Engineer: The target is a lysozyme from Gammaproteobacteria, possibly one domain of it, and the design is an 80-residue minibinder.

Target: MQISEKGLAKLKGYEGCSLTSYRCPAGVWTIGYGHTLGVKPGDAITEQQAEQFLLDDLAPVYITIEHNVKVKLTQGQFDALCSFIFNCGAGAFVRSTLLKKLNAGDYNGAANEFMRWNMAGGRILPGLDARRASEKTMFLS

Starting design: ERLFYDDDPAERALIKEILKKVMRKANGRDLSSFSREELEELIEEAVAESFPPGDDLGEPDQEAVEKQLIKVVLELLLEN

Modelled complex:
């Protein structure tokens, strides 16, 4: 199973895109929708190339879902998990109560868990809260 | 005062992931164009995306750890 066109469009809306490479303080060169593999100073790409990098970078996300999710998923559920894992990482997902509830067949309980990933330091973060609500809606669609 | 990431490979890897997420949220903008409050919000979001909710594991100090992590990353970004 792979992300739908609708799911991909939503993910692209959250992740932002740079068509020229930039470097973070950790020394990592980045381009497109957060792509890092093989990126060099001065690289420039098209929007189509940025999307292809994103699709390539979703392959590990698909493997994470395949290896860890033990229940059937609708396309909307799969798309929501792709967005969540791409954002929060495979390690965080594997340890999550979301995954535990999902594998217990508690789809509604799993959907509600998205909303718990909206704060740091005791403070709810409005931008993340909105993203999690959208991912929950997608999961329930 | 000891920096959170100096001697622990797991902490260094976590900080590196947070820095990568902050830069993605900055979307190529120069960090000098952000106020301290704006940088702090970017860091908070990156921490929220990277550090799972601790209530499932009975982690009593997760909020304090997150606050310290936000402070450490903010100081790193302001030094540059």
């Amino acid at each position: 199973m792979q992300i739908s066109e609708k799911g991909l469009a939503k993910l692209k809306g959250y992740e932002g895109c740079s068509l020229t490479s930039y470097r973070c303080p950790a020394g990592v060169w980045t381009i497109g929708y957060g792509h890092t593999l093989g990126v060099k100073p001065g690289d420039a790409i098209t929007e189509q190339q940025a999307e292809q990098f994103l699709l390539d970078d979703l392959a590990p996300v698909y493997i994470t879902i395949e290896h860890n999710v033990k229940v059937k998923l609708t396309q909307g559920q799969f798309d929501a998990l792709c967005s969540f894992i791409f954002n929060c990482g495979a390690g965080a997902f594997v340890r999550s109560t979301l995954l535990k509830k999902l594998n217990a067949g508690d789809y509604n309980g799993a959907a509600n868990e998205f909303m718990r990933w909206n704060m740091a330091g005791g403070r709810i973060l409005p931008g993340l809260d909105a993203r999690r609500a959208s991912e929950k809606t997608m999961f329930l669609s | 005062e000891r920096l959170f990431y100096d001697d622990d490979p797991a902490e260094r890897a976590l900080i590196k992931e947070i820095l990568k997420k902050v830069m993605r949220k900055a979307n190529g903008r120069d960090l000098s164009s952000f106020s301290r409050e704006e940088l702090e919000e970017l860091i908070e979001e990156a921490v929220a995306e990277s550090f799972p909710p601790g209530d499932d594991l009975g982690e009593p100090d997760q909020e304090a750890v997150e606050k310290q992590l936000i402070k450490v990353v903010l100081e790193l970004l302001l030094e540059n």

Where does it sit?

Analyst: Binder helix 1 lies against the target's E15 and Y22 to V28. Helix 2 meets the target's N87 and M119 to L128, the following loop reaches its R116 and W117, and helix 3 rests on its G121 and G122. Every structure and binding outcome here is computed, not measured.

Engineer: Is K20I likely to gain or lose affinity?

Analyst: It is predicted to gain. Both side chains, in helix 1, rest against the target's V28, and isoleucine plausibly suits that hydrophobic neighbor better than charged lysine. This candidate becomes the working design.

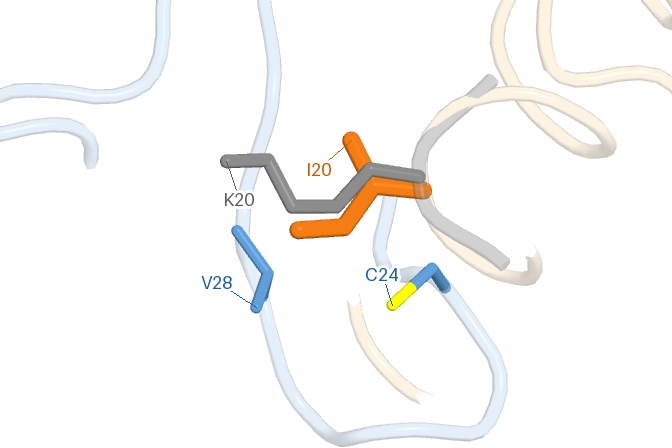
K20I beside the target's C24 and V28, with the old side chain gray, the new one orange and target residues blue. Only one of the repeated predictions is pictured each time, with dashes for its possible hydrogen bonds; the text counts only contacts that most of the models share.

Engineer: What happens to binding with K67E and L77V?

Analyst: Predicted binding falls sharply, so both are dropped. In helix 3, K67 touches the target's G121 and L77 its P25. The candidate has no reliable modelled placement, so contacts cannot show which change is responsible.

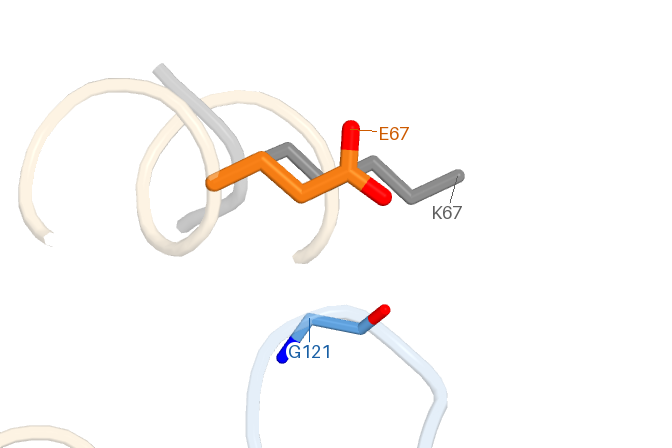
K67E beside the target's G121.

Engineer: Does L31V improve affinity?

Analyst: No, predicted affinity is steady. This loop leucine only grazes the target's P25, and valine has no lasting contact. Binder L19 also leaves the target's A26, apparently at little cost. The working design stands.

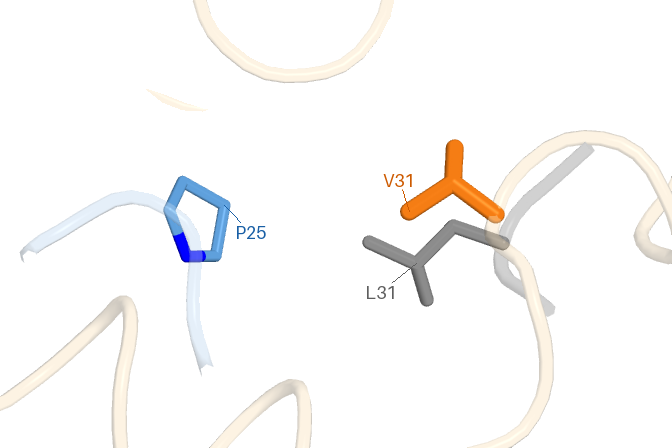
L31V beside the target's P25.

Engineer: Would E44A with N80Q make the binder better?

Analyst: Probably, yes; predicted binding improves, and both are carried forward. In helix 2, alanine keeps the contact with the target's L125 but gives up a salt bridge to its R123, which binder E41 takes over. Terminal Q80 newly brushes the target's P25, while binder L19 loses the target's A26. The replacement bridge may make E44 dispensable, but neither change can be credited alone.

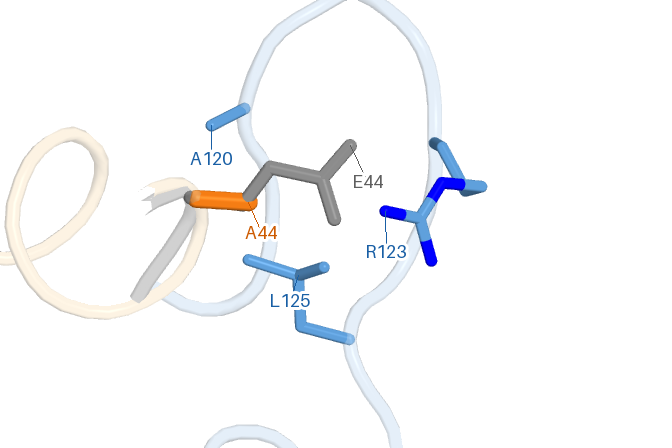
E44A among the target's A120, R123 and L125.

Engineer: Give me a call on K21E, P52D and L77P: keep, cut or indifferent?

Analyst: Cut; predicted binding is far worse, with no trustworthy placement. Beforehand, K21 grazes the target's N87, loop residue P52 lies against its A92 and W117, and L77 meets its P25. Aspartate may fit that nonpolar patch poorly, and proline may disrupt helix 3, but these effects cannot be separated.

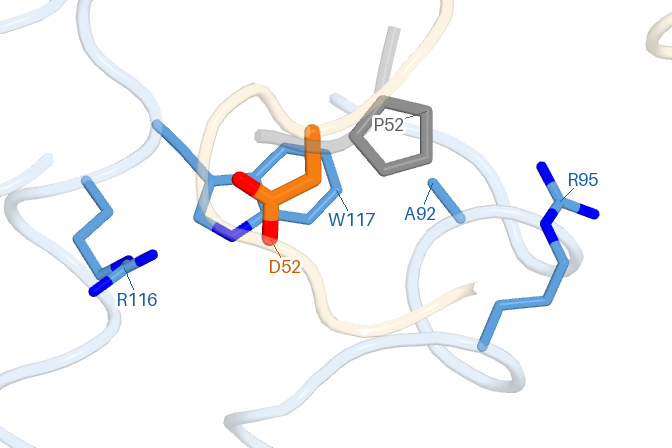
P52D among the target's A92, R95, R116 and W117.

Engineer: After K16R, K25Q and E63N, does binding go down?

Analyst: Yes, it is predicted to, so the working design stays. In helix 1, R16 keeps the target's A26, while Q25 loses a faint touch on its L128. In helix 3, N63 still meets the target's G121 and now hydrogen-bonds to its G122 backbone. Binder E66 loses the target's A120, and L19 regains its A26. These exchanges don't clearly explain the decline.

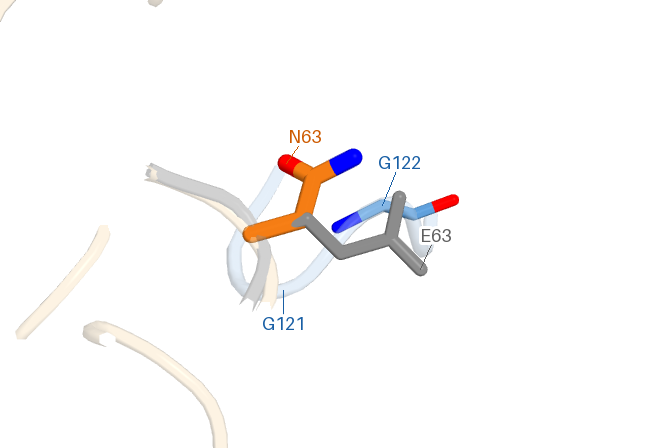
E63N beside the target's G121 and G122.

Engineer: Are K25W and E49I likely to gain or lose affinity?

Analyst: They are predicted to lose, and are set aside. Tryptophan only skims the target's E15 and N87. In helix 2, I49 lies against the target's N87, C88 and L128 but cannot make glutamate's hydrogen bond to N87. Losing that polar partner may matter, though the tryptophan and small shifts elsewhere confound it.

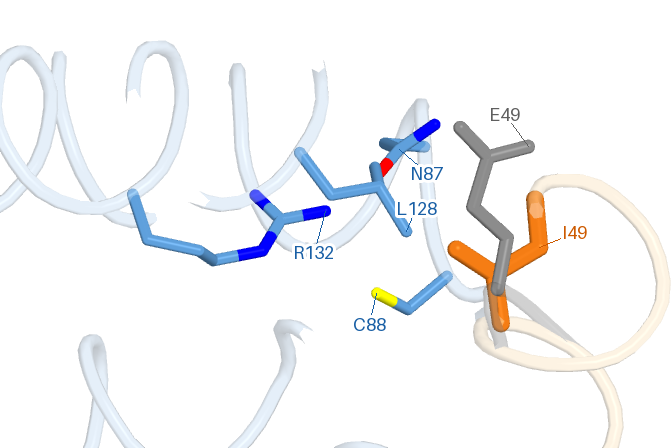
E49I among the target's N87, C88, L128 and R132.

Engineer: What happens if I introduce A44R and E63L?

Analyst: Modelled binding decreases greatly, so neither stays. R44 puts positive charge beside the target's R123, and binder E41's bridge to that arginine disappears, making repulsion a plausible cause. However, L63 also loses the target's G122, and binder P53 leaves its W117.

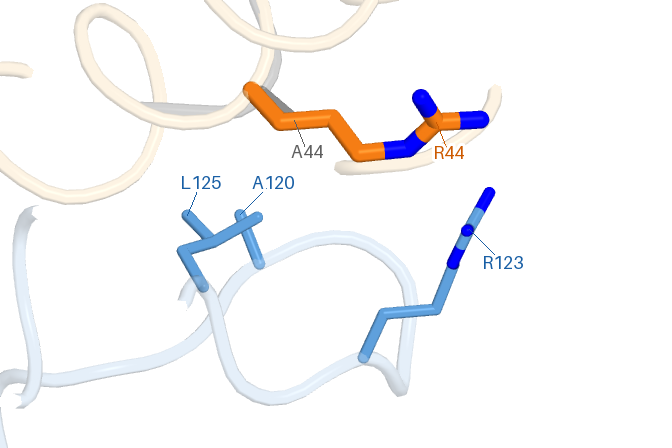
A44R among the target's A120, R123 and L125.

Engineer: Does E37A improve affinity?

Analyst: No, it is expected to hold steady. Neither side chain at this helix 2 position makes lasting target contact, so the charge seems unimportant for binding. E37 remains.

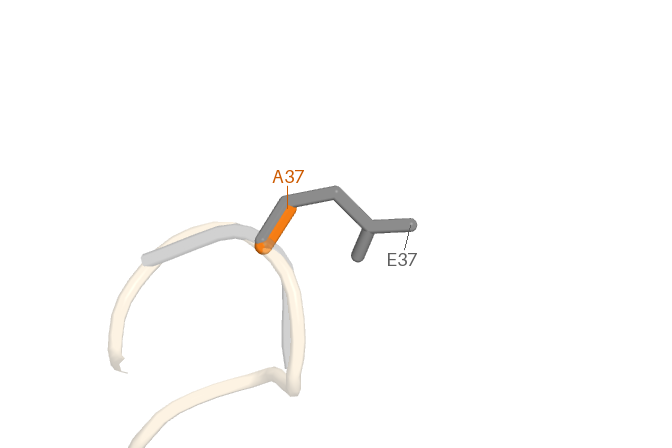
E37A, with no target residue close enough to draw.

Engineer: Would E41R, A48V and F51L make it better?

Analyst: Probably not; the prediction is worse, and we discard this helix 2 trio. R41 forfeits the salt bridge to the target's R123, a likely cost. Valine settles on the target's L128, where alanine lightly touches several residues, including its M119. Position 51 has no persistent contact either way.

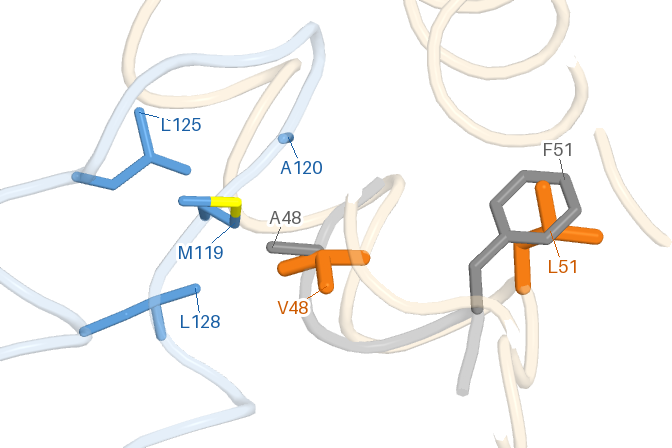
A48V and F51L near the target's M119, A120, L125 and L128.

Engineer: Keep, cut or indifferent on M23Y, F51L and P52G?

Analyst: Keep; predicted binding improves, making this the working design. In helix 1, tyrosine covers the same target residues as methionine, Y22, C24 and P25, perhaps more fully with its flat ring. L51 brushes the target's R95 and W117, while G52 loses its A92 and only grazes W117. Elsewhere, binder D56 gains a salt bridge to the target's R116, E49 reaches its C88, and Q80 settles on its P25. Glycine may let the loop adjust, but the credit belongs to the group.

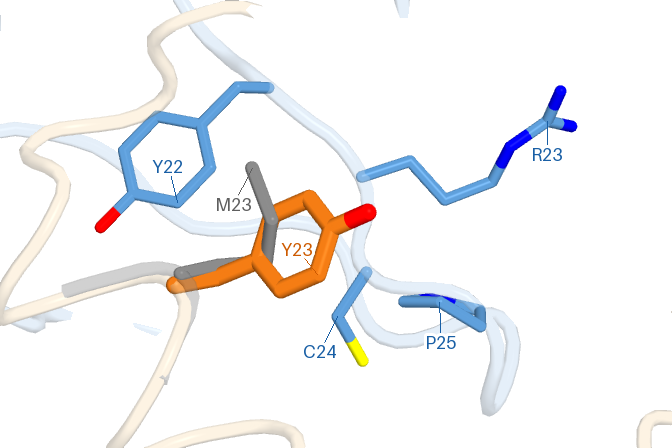
M23Y beside the target's Y22, R23, C24 and P25.

Engineer: Does binding go down after E45P and A48T?

Analyst: Yes, steeply in the prediction, so both are rejected. P45 keeps the target's L125 and L128, and T48 adds contacts, including a hydrogen bond to its M119 backbone. Yet binder E41 loses the target's R123, V47 its A120, and L19 its P25. Proline inside helix 2, or crowding at 48, may unsettle the fit.

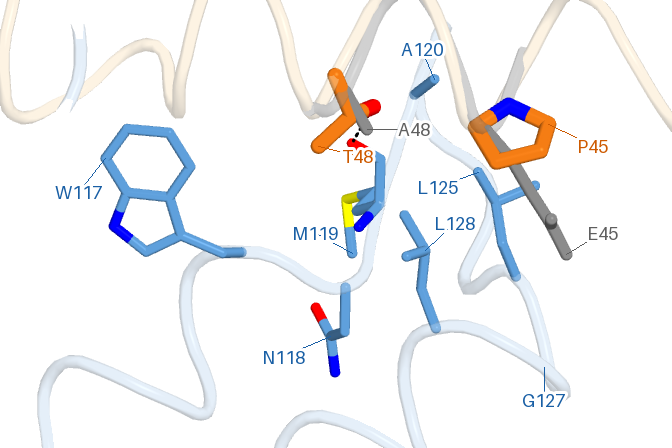
A48T and E45P near the target's W117 to A120, L125, G127 and L128.

Engineer: Are N27G and L31P likely to gain or lose affinity?

Analyst: Likely neither; predicted affinity holds, and the working design stands. Both are loop positions. Glycine gives up asparagine's hydrogen bonds to the target's C17 and S18 backbone, leaving only light contact, so those bonds seem dispensable here. Position 31 stays clear of the target.

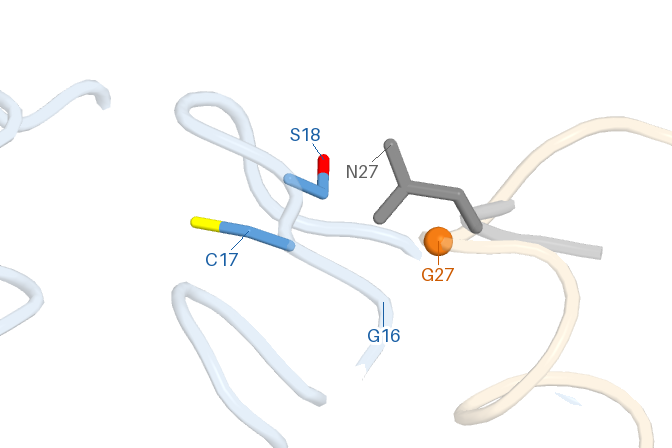
N27G beside the target's G16, C17 and S18.

Engineer: What happens with K67E alone?

Analyst: Predicted binding stays put, and we retain K67. Either residue rests on the target's uncharged G121. That points to L77V, or the pairing, for the earlier collapse, although the design around them has since changed.

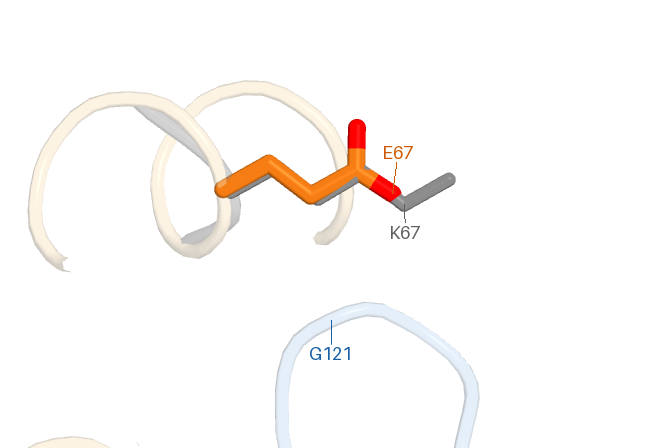
K67E next to the target's G121.

Engineer: Do L19A and A44L improve affinity?

Analyst: No, predicted affinity drops, so neither is kept. Shortening L19 in helix 1 removes its contact with the target's P25. L44 adds the target's A120 to L125, but binder Y23 loses the target's Y22, E63 its G122, and K67 its G121. Lost hydrophobic contact or extra bulk at 44 could be responsible.

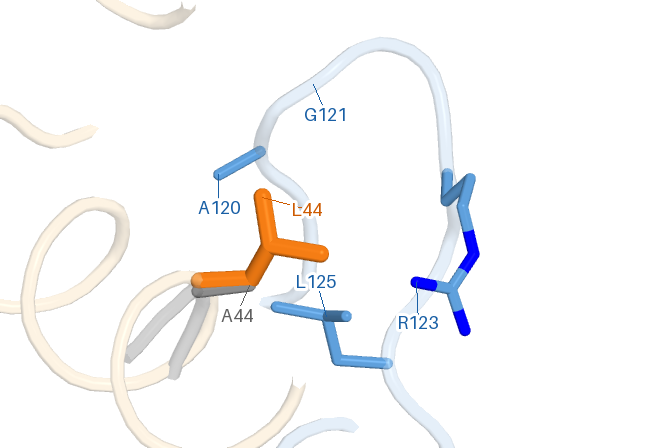
A44L among the target's A120, G121, R123 and L125.

Engineer: Would R24K, E66D and E75D make it better?

Analyst: Probably not; modelled binding looks unchanged, so the working design stays. All three conserve charge. In helix 1, K24 preserves the salt bridge to the target's E15. In helix 3, D66 keeps the hydrogen bond to its G121 backbone, and position 75 remains off the interface.

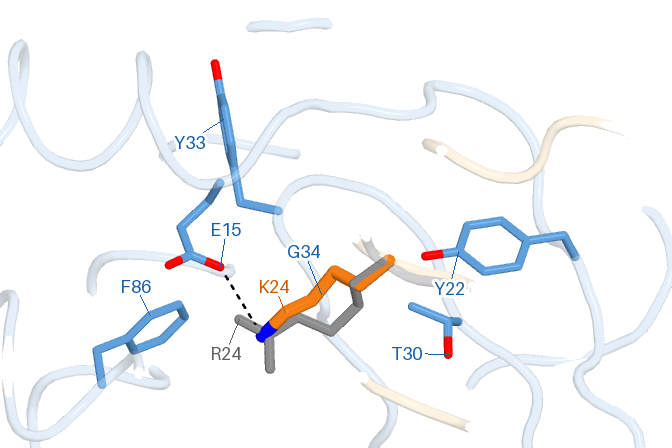
R24K near the target's E15, Y22, T30, Y33, G34 and F86.

Engineer: What's the call on N27V and E49L?

Analyst: Cut; predicted binding worsens. Both keep their neighbors but lose hydrogen bonds, V27 to the target's C17 and S18, and L49 to its N87. Binder E41, V47 and A48 also lose contacts. Since glycine at 27 is tolerated and both candidates with a hydrophobic 49 decline, the N87 bond is the stronger suspect, though never isolated.

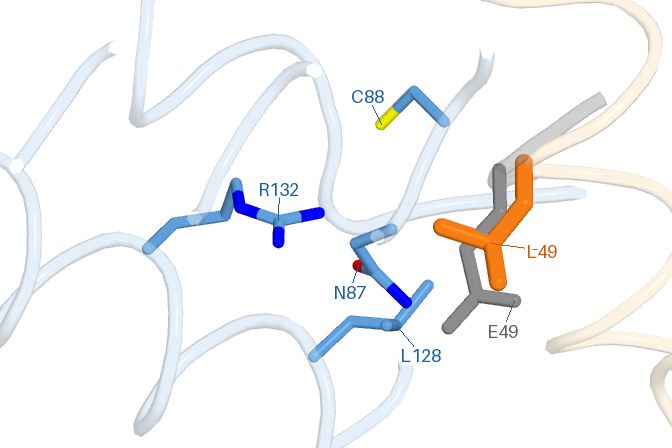
E49L among the target's N87, C88, L128 and R132.

Engineer: After L3I and R24K, does binding go down?

Analyst: No, it stays level in the prediction, and neither is adopted. Near the binder's N-terminus, I3 loses a faint touch on the target's P25. K24 keeps the target's G34 but this time lacks the bridge to its E15, suggesting that bridge contributes little.

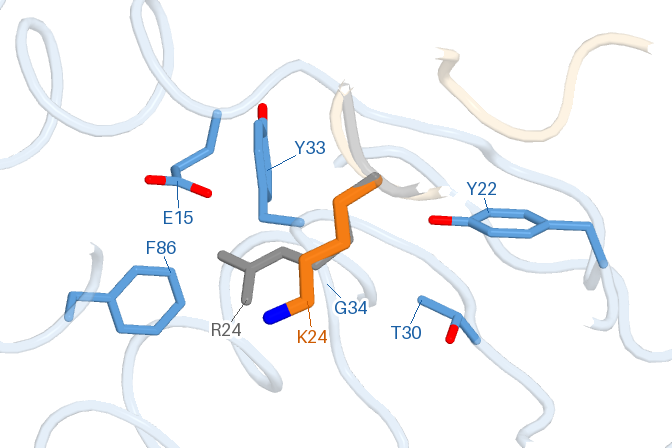
R24K with the target's E15, Y22, T30, Y33, G34 and F86.

Engineer: Which design comes out best overall?

Analyst: The one carrying K20I, M23Y, E44A, F51L, P52G and N80Q. It is predicted to bind far better than the start, with a confidently modelled interface.

Final design: ERLFYDDDPAERALIKEILIKVYRKANGRDLSSFSREELEELIAEAVAESLGPGDDLGEPDQEAVEKQLIKVVLELLLEQ

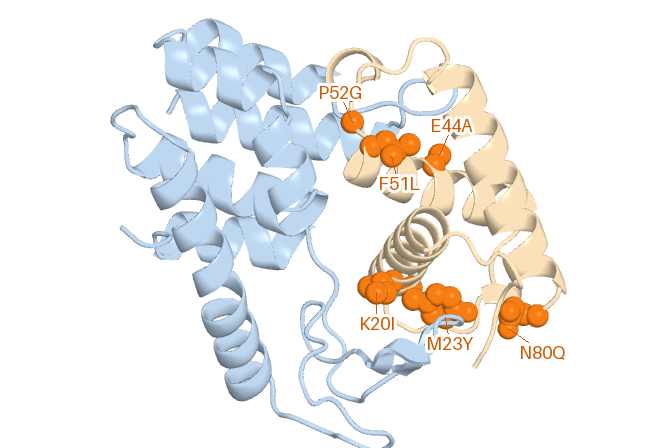
The final complex, with the target pale blue, the binder pale orange and side chains that differ from the start as orange spheres.

Engineer: So what does this target want from a binder?

Analyst: The predictions favor hydrophobic or aromatic side chains at binder 19, 20 and 23, against the target's Y22 to V28, with I20 the only gain isolated. Along helix 2, they favor small residues at 44 and 48, an acid at 41 for the target's R123, and glutamate at 49 for its N87. The loop's D55 and D56 pair with the target's R116, though neither is varied. Helix 3 meets the target's A120 to G122 through binder 63, 66 and 67, tolerating aspartate at 66 and either charge at 67. Binder 24, 31 and 37 look forgiving too.

Mostly on evidence from combined changes, the predictions argue against positive charge near the target's R123, a hydrophobic residue at binder 49, proline within the helices, and replacing binder L77.